The binder covers a surface of a DUF5063 domain-containing protein from Bacteroidota that is built around a helical stretch near the target's C-terminus, flanked by loops and a short strand. Aromatic and aliphatic side chains lie exposed there among many acidic ones. The binder is a 70-residue minibinder that meets this surface with its first helix, its fourth helix and the loop leading into the fourth.

Target sequence: MSELRKLIDGITEFGTNPNVELDDNTEILKKQLVGIYHEFLNVEPEFDDGDFEEEPDFDYKKILKNVKFNFPDFGWYSTILDTNQMEPNVEIGIGDELDDLTDIIKDLLEIKWRMENTTEKDAIWHFELKMRTHAEQHIVDLLKRLKERNG

Starting binder sequence: EADEKRKRLKKAFKAMLAAAGASDPEIFAEVDEMSVEELVSRMERFVSFHPRFRRQRRRLLRLIRRLADE

Folding the sequences together gives this model.
Amino acid sequence: MSELRKLIDGITEFGTNPNVELDDNTEILKKQLVGIYHEFLNVEPEFDDGDFEEEPDFDYKKILKNVKFNFPDFGWYSTILDTNQMEPNVEIGIGDELDDLTDIIKDLLEIKWRMENTTEKDAIWHFELKMRTHAEQHIVDLLKRLKERNG
Amino acid sequence: EADEKRKRLKKAFKAMLAAAGASDPEIFAEVDEMSVEELVSRMERFVSFHPRFRRQRRRLLRLIRRLADE
Repeated sequence: MSELRKLIDGITEFGTNPNVELDDNTEILKKQLVGIYHEFLNVEPEFDDGDFEEEPDFDYKKILKNVKFNFPDFGWYSTILDTNQMEPNVEIGIGDELDDLTDIIKDLLEIKWRMENTTEKDAIWHFELKMRTHAEQHIVDLLKRLKERNG
Repeated sequence: EADEKRKRLKKAFKAMLAAAGASDPEIFAEVDEMSVEELVSRMERFVSFHPRFRRQRRRLLRLIRRLADE
């Protein structure tokens, strides 16, 4: 899965390298997030019941520190917590671009570890699982926020 | 394959616990001891009532059923 691997490598670089110097980090990130979501929607996971070690617990604070260096303007934003609710029952919450990206990168580092240390089948199954349980909502929230940041 | 089903349900519950911020090894160890029925019941309750999942509740309940049926 070379396209998924490339997207994972690109996105996780923002959390492992404090000095990513692209022409426009935010525009590259947006493209990579769209690409990752496209890959998620198209995966066909198959469970690998092999006896694999668990991935290491990647350090959230270390990832966050690198994300802050690469995106110093990232911060809080308003979000609607449940889009199935209509006025007057709309609940407004606070999102955080730094937390969104850090959470996304942490999940993807876990998948990258599985791609390198277990099987491709195992990595893809966990990619779909981690997306559904955690990263997908952060990706969608962050993409919406990044679009609205300049709009 | 009850063993395979139990194995994937355990992995999914651990992922849900992690998504909600759990880090205590004892909580994860309790999951390892659960039966298939216990896993499904606990996962459905966890997803239904934990505020972390309010925006993906239906999707996660469908995932639990998918994993339990495969």

At the outset, the binder's first helix runs across target F47, W125, L129, T133 and H134. Its loop reaches target L81, E91, Q137 and D141, and its fourth helix lies along target E128, R132, T133 and E136. Every structure and every effect on binding described here comes from computation, not from experiment. Each round alters the current lead, the best design up to that point, and changed positions always belong to the binder.

The first round changes K to I at position 11, where the lysine rests on target F47 and W125 and forms a salt bridge with target E54, but also sits near the positive target R114. The prediction is strongly favorable, and the variant becomes the current lead. Isoleucine keeps the aromatic contacts and gives up the salt bridge, while binder K7 gains one with target D49. A branched hydrocarbon probably suits these rings better than a charged side chain, and the repulsion from R114 is gone.

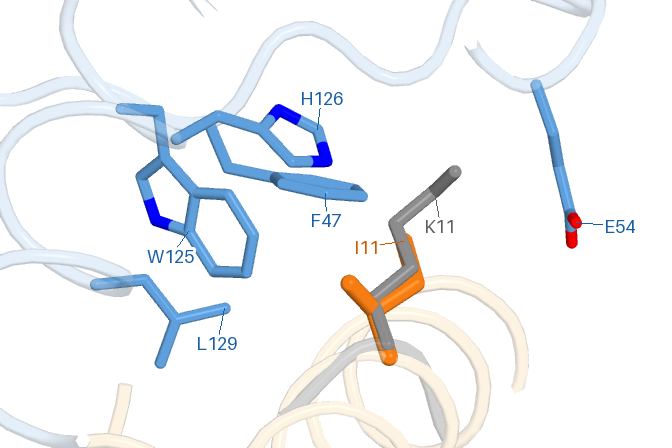
K to I at position 11 beside target F47, E54 and W125, with the old side chain in gray, the new one in orange and target residues in blue. In every panel, a dashed line is a polar contact in that particular model; the text follows the consensus of the predictions, so the two can differ.

Next comes L to F at position 60, whose leucine packs against target T133. This variant is likely to bind far less avidly than the current lead. Phenylalanine still meets T133, and binder R55 gains a hydrogen bond to the backbone of target L81, but binder M16 loses its own contact with T133. The ring may be too bulky for a spot the two helices share.

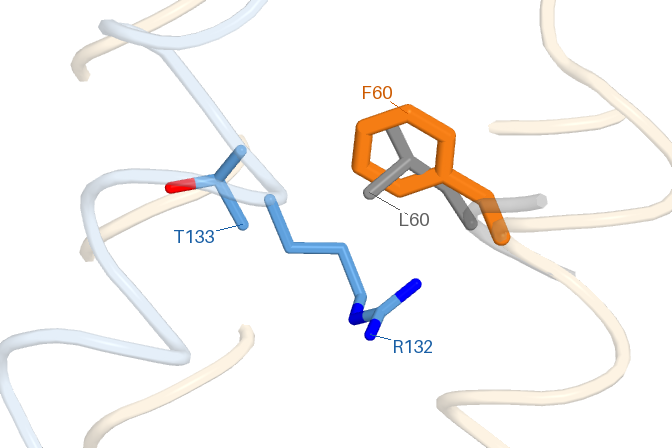
L to F at position 60, with target R132 and T133.

The third round pairs M to S at position 16 with A to Q at position 19. The methionine lies against target T133 and the alanine against target H134. Together the changes seem to diminish predicted affinity sharply, and no reliable bound arrangement emerges. Replacing close nonpolar contacts with polar groups is a plausible cause, though the two effects cannot be separated.

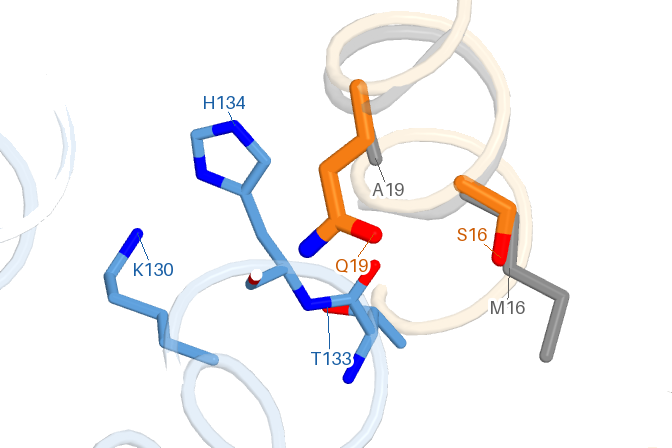
M to S at position 16 and A to Q at position 19, laid onto the lead's pose near target K130, T133 and H134.

Round four changes K to E at position 14, a lysine that only grazes target E54. Introducing the glutamate greatly lowers predicted affinity and leaves the binder's placement uncertain. So faint a contact hardly explains the loss, although positive charge may be useful near this acidic part of the target.

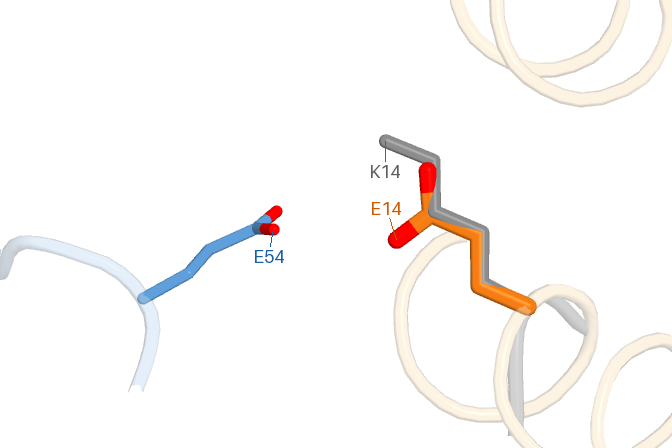
K to E at position 14, overlaid on the lead's pose beside target E54.

Round five combines A to E at position 15 with Q to E at position 56. The alanine sits on target L129, and the glutamine hydrogen-bonds to the backbone of target T133. Modelled in complex, the variant is seemingly no different as a binder, and the lead stays. Binder E15 keeps the L129 contact and forms a salt bridge with target K130, but approaches the acidic target E55. Binder E56 loses the backbone bond and just brushes target Q137. Gains and losses may cancel.

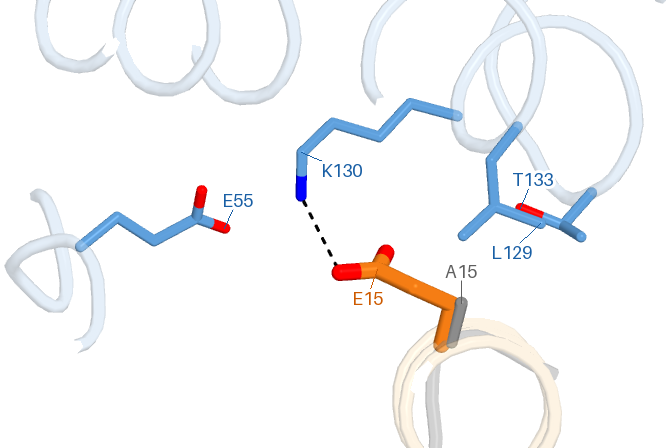
A to E at position 15, with target E55, L129, K130 and T133.

The sixth round makes E to D at position 4 and L to A at position 67. The glutamate lies against target F47 and the like-charged D49, while the leucine lightly touches target W125. Versus the current lead, the pair is predicted to bind much worse, with no dependable model of the complex. Both side chains shrink, which could cost packing on the target or within the binder.

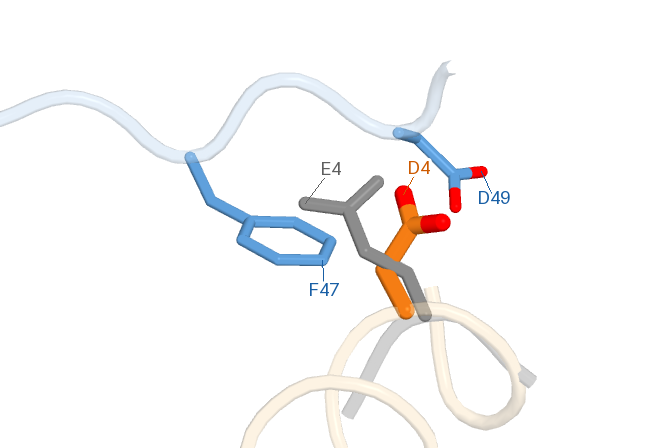
E to D at position 4, placed on the lead's pose next to target F47 and D49.

Round seven again takes E to D at position 4, beside target F47 and D49, now with F to L at position 53, a loop residue in marginal contact with target T133. The computed effect is strongly unfavorable. Aspartate keeps the repulsion from D49 but loses the packing, the salt bridge from binder K7 to D49 disappears, and binder L53 makes no lasting contact. Aspartate is suspect as the change common to this round and the previous one, but neither isolates it.

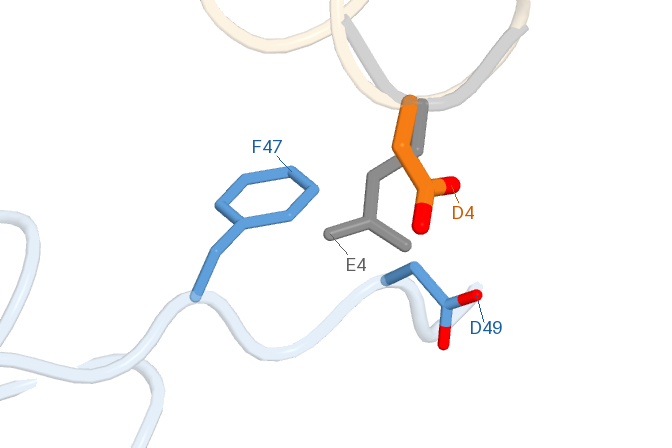
E to D at position 4, with target F47 and D49.

The eighth round changes K to Y at position 14, where the lysine skims target E54. The variant is likely to bind far less avidly than the current lead, and its position on the target is unresolved. Since neutral tyrosine fares poorly just as glutamate does, added repulsion cannot be the whole explanation. The lysine itself seems to matter, perhaps through longer-range attraction.

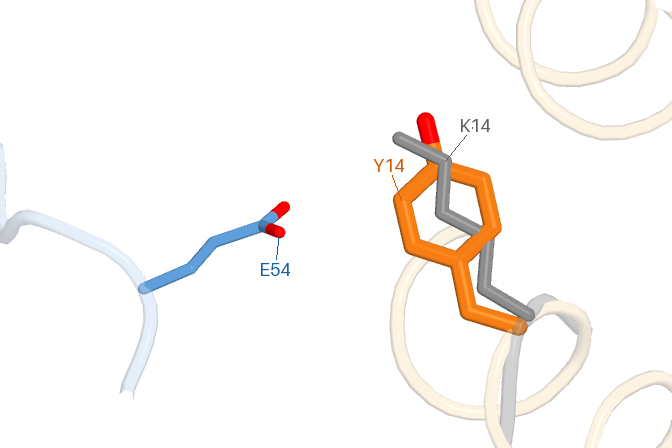
K to Y at position 14, superimposed on the lead's pose near target E54.

Round nine changes A to K at position 18, which has no consistent contact with the target. The change seems to enhance predicted affinity and is carried forward with I11. The lysine just reaches target E55, and in the loop binder R52 gains a hydrogen bond to target H138. Extra positive charge facing target E54 and E55 may help, in keeping with the results at position 14.

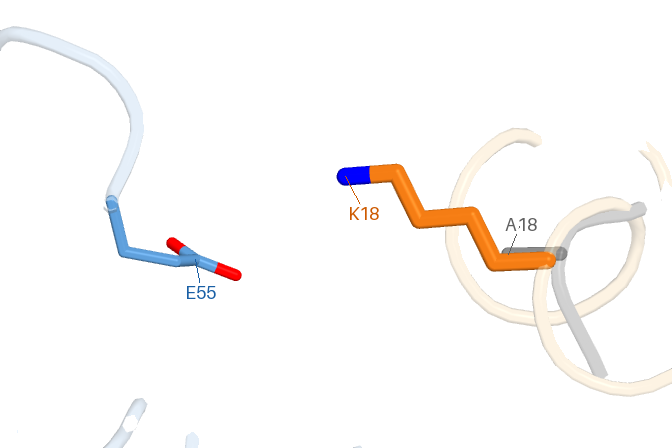
A to K at position 18, with target E55.

The tenth round joins L to H at position 60, which rests on target T133, with L to Y at position 67, at the fringe of target W125. Introducing both lowers predicted affinity greatly. Histidine stays on T133 and tyrosine packs on target W125 and L129, yet the loop loses hydrogen bonds from binder R52 to target H134 and H138 and from binder Q56 to the T133 backbone. A ring at position 60 may again fit badly, though the tyrosine could share the blame.

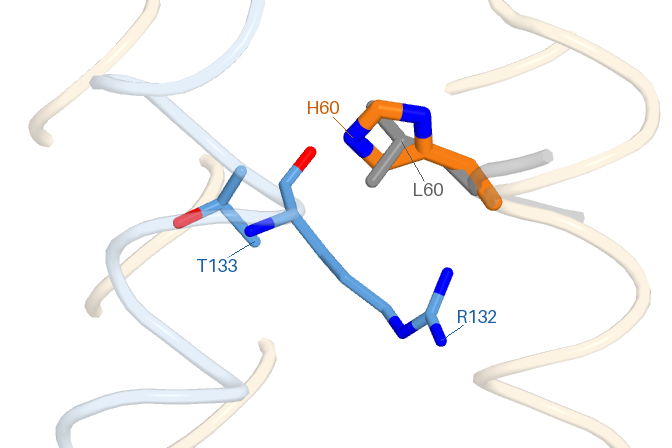
L to H at position 60, with target R132 and T133.

Round eleven changes R to I at position 55. This loop arginine lies along target L81 and Q137 and forms a salt bridge with target D141. In the modelled complex, the variant is seemingly a much weaker binder. Isoleucine touches target L81 and D82 but no longer engages Q137 or D141, and binder R52 and Q56 lose their hydrogen bonds. The arginine's reach and charge probably anchor the whole loop.

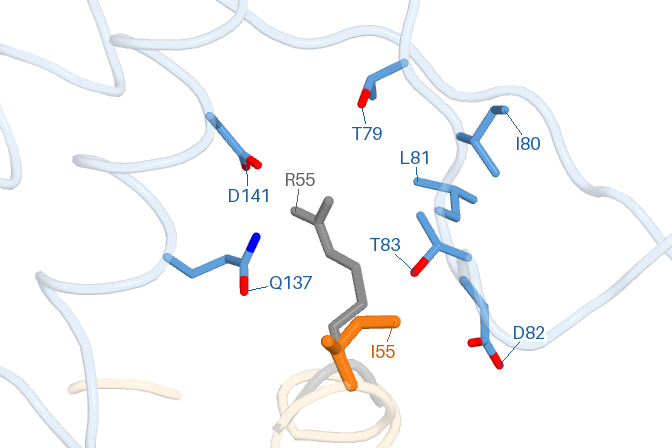
R to I at position 55, with target L81, D82, Q137 and D141 among the surrounding residues.

The twelfth round makes R to I at position 52 and R to K at position 54. Binder R52 hydrogen-bonds to target H134 and H138, while binder R54 rests on target L81 and pairs with target E91. Versus the current lead, the variant is predicted to bind far worse and finds no well-defined placement. Isoleucine has no side-chain hydrogen-bond donor, and lysine keeps the charge without arginine's broad, flat tip, so either could loosen the loop.

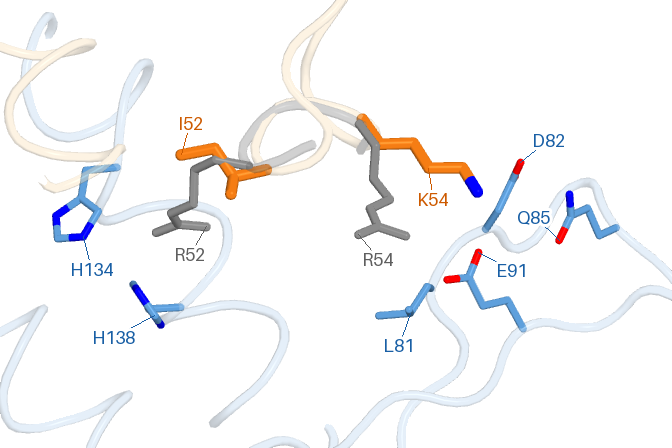
R to I at position 52 and R to K at position 54, laid onto the lead's pose near target L81, E91, H134 and H138.

Round thirteen changes M to L at position 16, against target T133. The prediction is essentially no effect, and methionine is retained. Leucine preserves the packing, suggesting that a medium-sized nonpolar side chain is enough. The hydrogen bonds from binder R52 to target H138 and from binder Q56 to the T133 backbone vanish at little apparent cost.

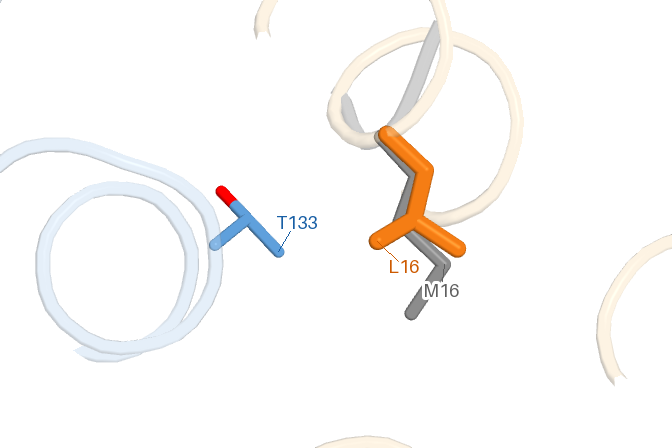
M to L at position 16, with target T133.

The fourteenth round changes L to N at position 63, where leucine leans on target R132. The variant is likely to bind far less avidly than the current lead, and no trustworthy complex results. Arginine's long stem offers a nonpolar surface, which a short, polar asparagine probably covers poorly. Asparagine also tends to weaken helices.

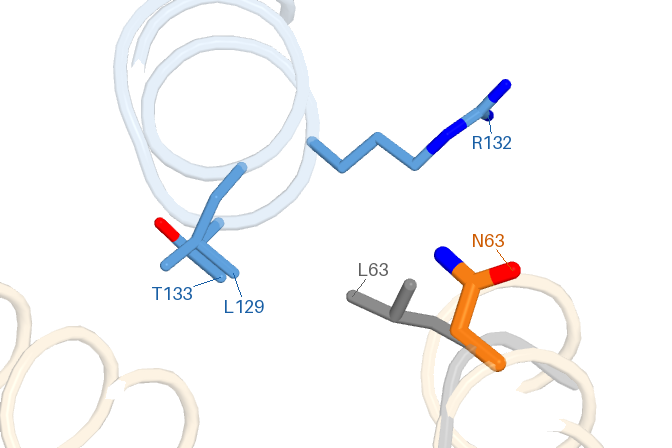
L to N at position 63, overlaid on the lead's pose beside target L129, R132 and T133.

Round fifteen changes E to L at position 4, which contacts target F47 and D49. This seems to leave predicted affinity intact, and the lead is unchanged. Leucine packs on the same residues without the charge conflict, so the glutamate's charge appears to be neither needed nor very costly.

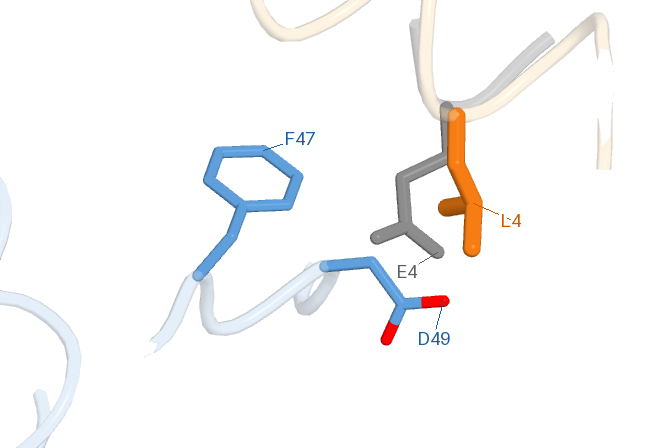
E to L at position 4, with target F47 and D49.

The sixteenth round couples R to E at position 8, which lies across target F47 and W125, with Q to N at position 56, the donor to the target T133 backbone. Introducing the pair lowers predicted affinity steeply. Glutamate still meets both rings and even hydrogen-bonds to W125, while asparagine only grazes target R132 and Q137. Binder R59 now sits near the like-charged R132, and binder R52 loses its bond to target H138. Because the backbone bond has been lost cheaply before, the charge reversal is the likelier cause, as aromatic faces generally favor cations. It is not tested alone, however.

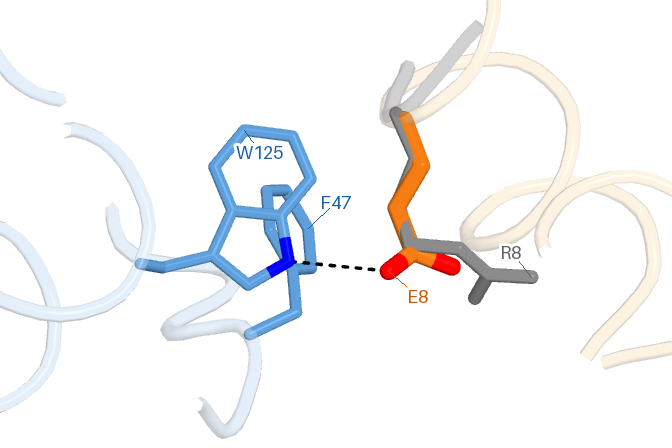
R to E at position 8, with target F47 and W125.

Round seventeen changes L to E at position 67, in slight contact with target W125. Modelled with the target, the variant is seemingly a far weaker binder, with no settled position. That contact alone does not account for the result. Every variant that replaces this leucine has fared poorly, so it may support the binder's own helix packing.

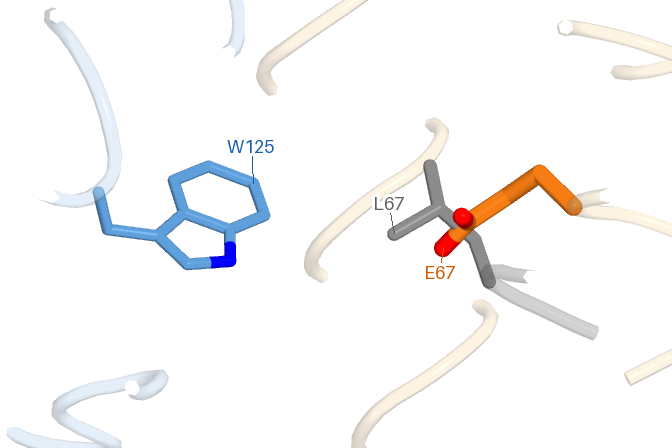
L to E at position 67, placed on the lead's pose near target W125.

The eighteenth round combines E to V at position 4, against target F47 and D49, with L to Y at position 63, against target R132. Versus the current lead, the variant is predicted to bind better, and both changes are carried forward. Valine keeps the packing without the repulsion, while tyrosine spreads across target E128, L129 and R132. Binder R52 loses its bond to target H138. The tyrosine's wider coverage is an appealing explanation, given that leucine at position 4 made little difference, but neither change is isolated.

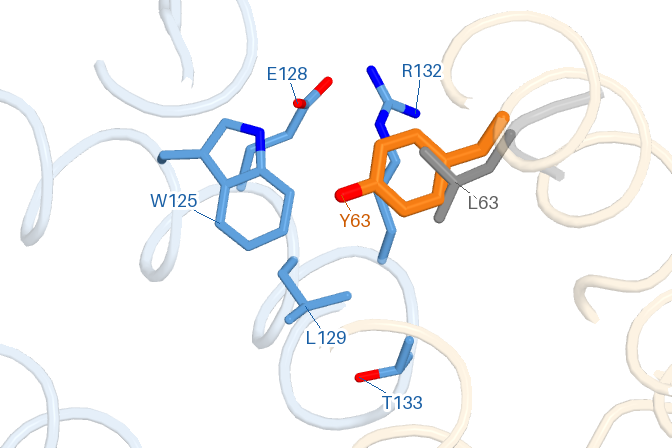
L to Y at position 63, with target W125, E128, L129, R132 and T133.

Round nineteen pairs F to L at position 13, which makes no regular target contact, with Q to S at position 56, which hydrogen-bonds to the backbone of target R132 and T133. The computed result is no appreciable effect, and neither change is kept. Binder L13 stays clear of the target, and serine merely brushes target Q137. The glutamine's backbone bonds again look dispensable.

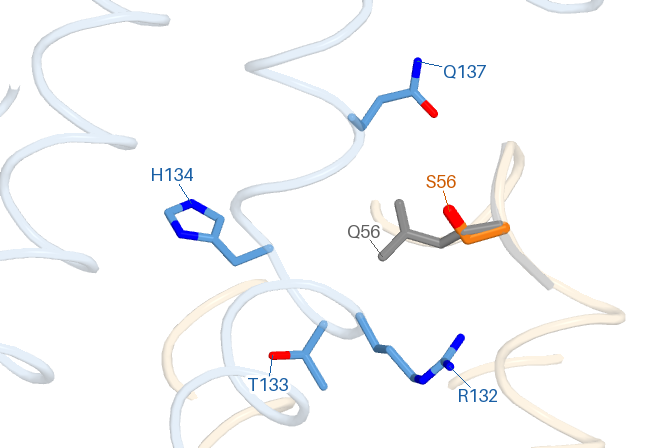
Q to S at position 56, with target R132, T133, H134 and Q137.

The best design overall is the lead from round eighteen, carrying V4, I11, K18 and Y63. It is predicted to bind far better than the starting design, and its interface is modelled with confidence.

Final binder sequence: EADVKRKRLKIAFKAMLKAAGASDPEIFAEVDEMSVEELVSRMERFVSFHPRFRRQRRRLLRYIRRLADE

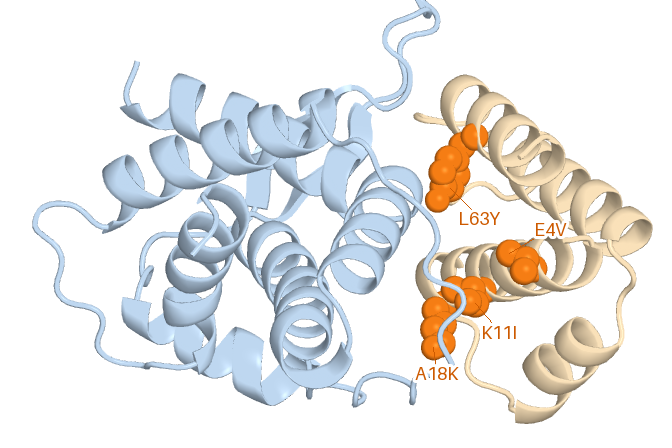
The whole final complex, with the target in pale blue, the binder in pale orange and the side chains that differ from the start as orange spheres.

For this target, the predictions favor nonpolar cover on the aromatic patch, with positive charge around it. The clearest gain comes from isoleucine at binder position 11, which finishes against target F47, W125 and H126. Binder K7 and R8 flank it, and position 4 accepts valine or leucine. Lysines at binder positions 14 and 18, facing target E54 and E55, are favored despite their faint contacts.

Along the target helix, the models prefer medium-sized nonpolar side chains on T133: methionine or leucine at binder position 16 and leucine at 60. Position 63 has room for tyrosine across target E128, L129 and R132, and leucine is best kept at 67. In the binder's loop, the case for R55 reaching target D141 is the firmest, while R52 and R54 are supported only as a pair. Position 56 appears more forgiving. Binder R59 and R66 form salt bridges with target E136 and E128, but their importance is untested.

The predictions argue against rings at binder position 60, a short polar residue at 63, and replacing K14, R55 or L67. With less certainty, since they appear only alongside other changes, they also disfavor aspartate at 4, glutamate at 8 and polar residues at 16 and 19 together.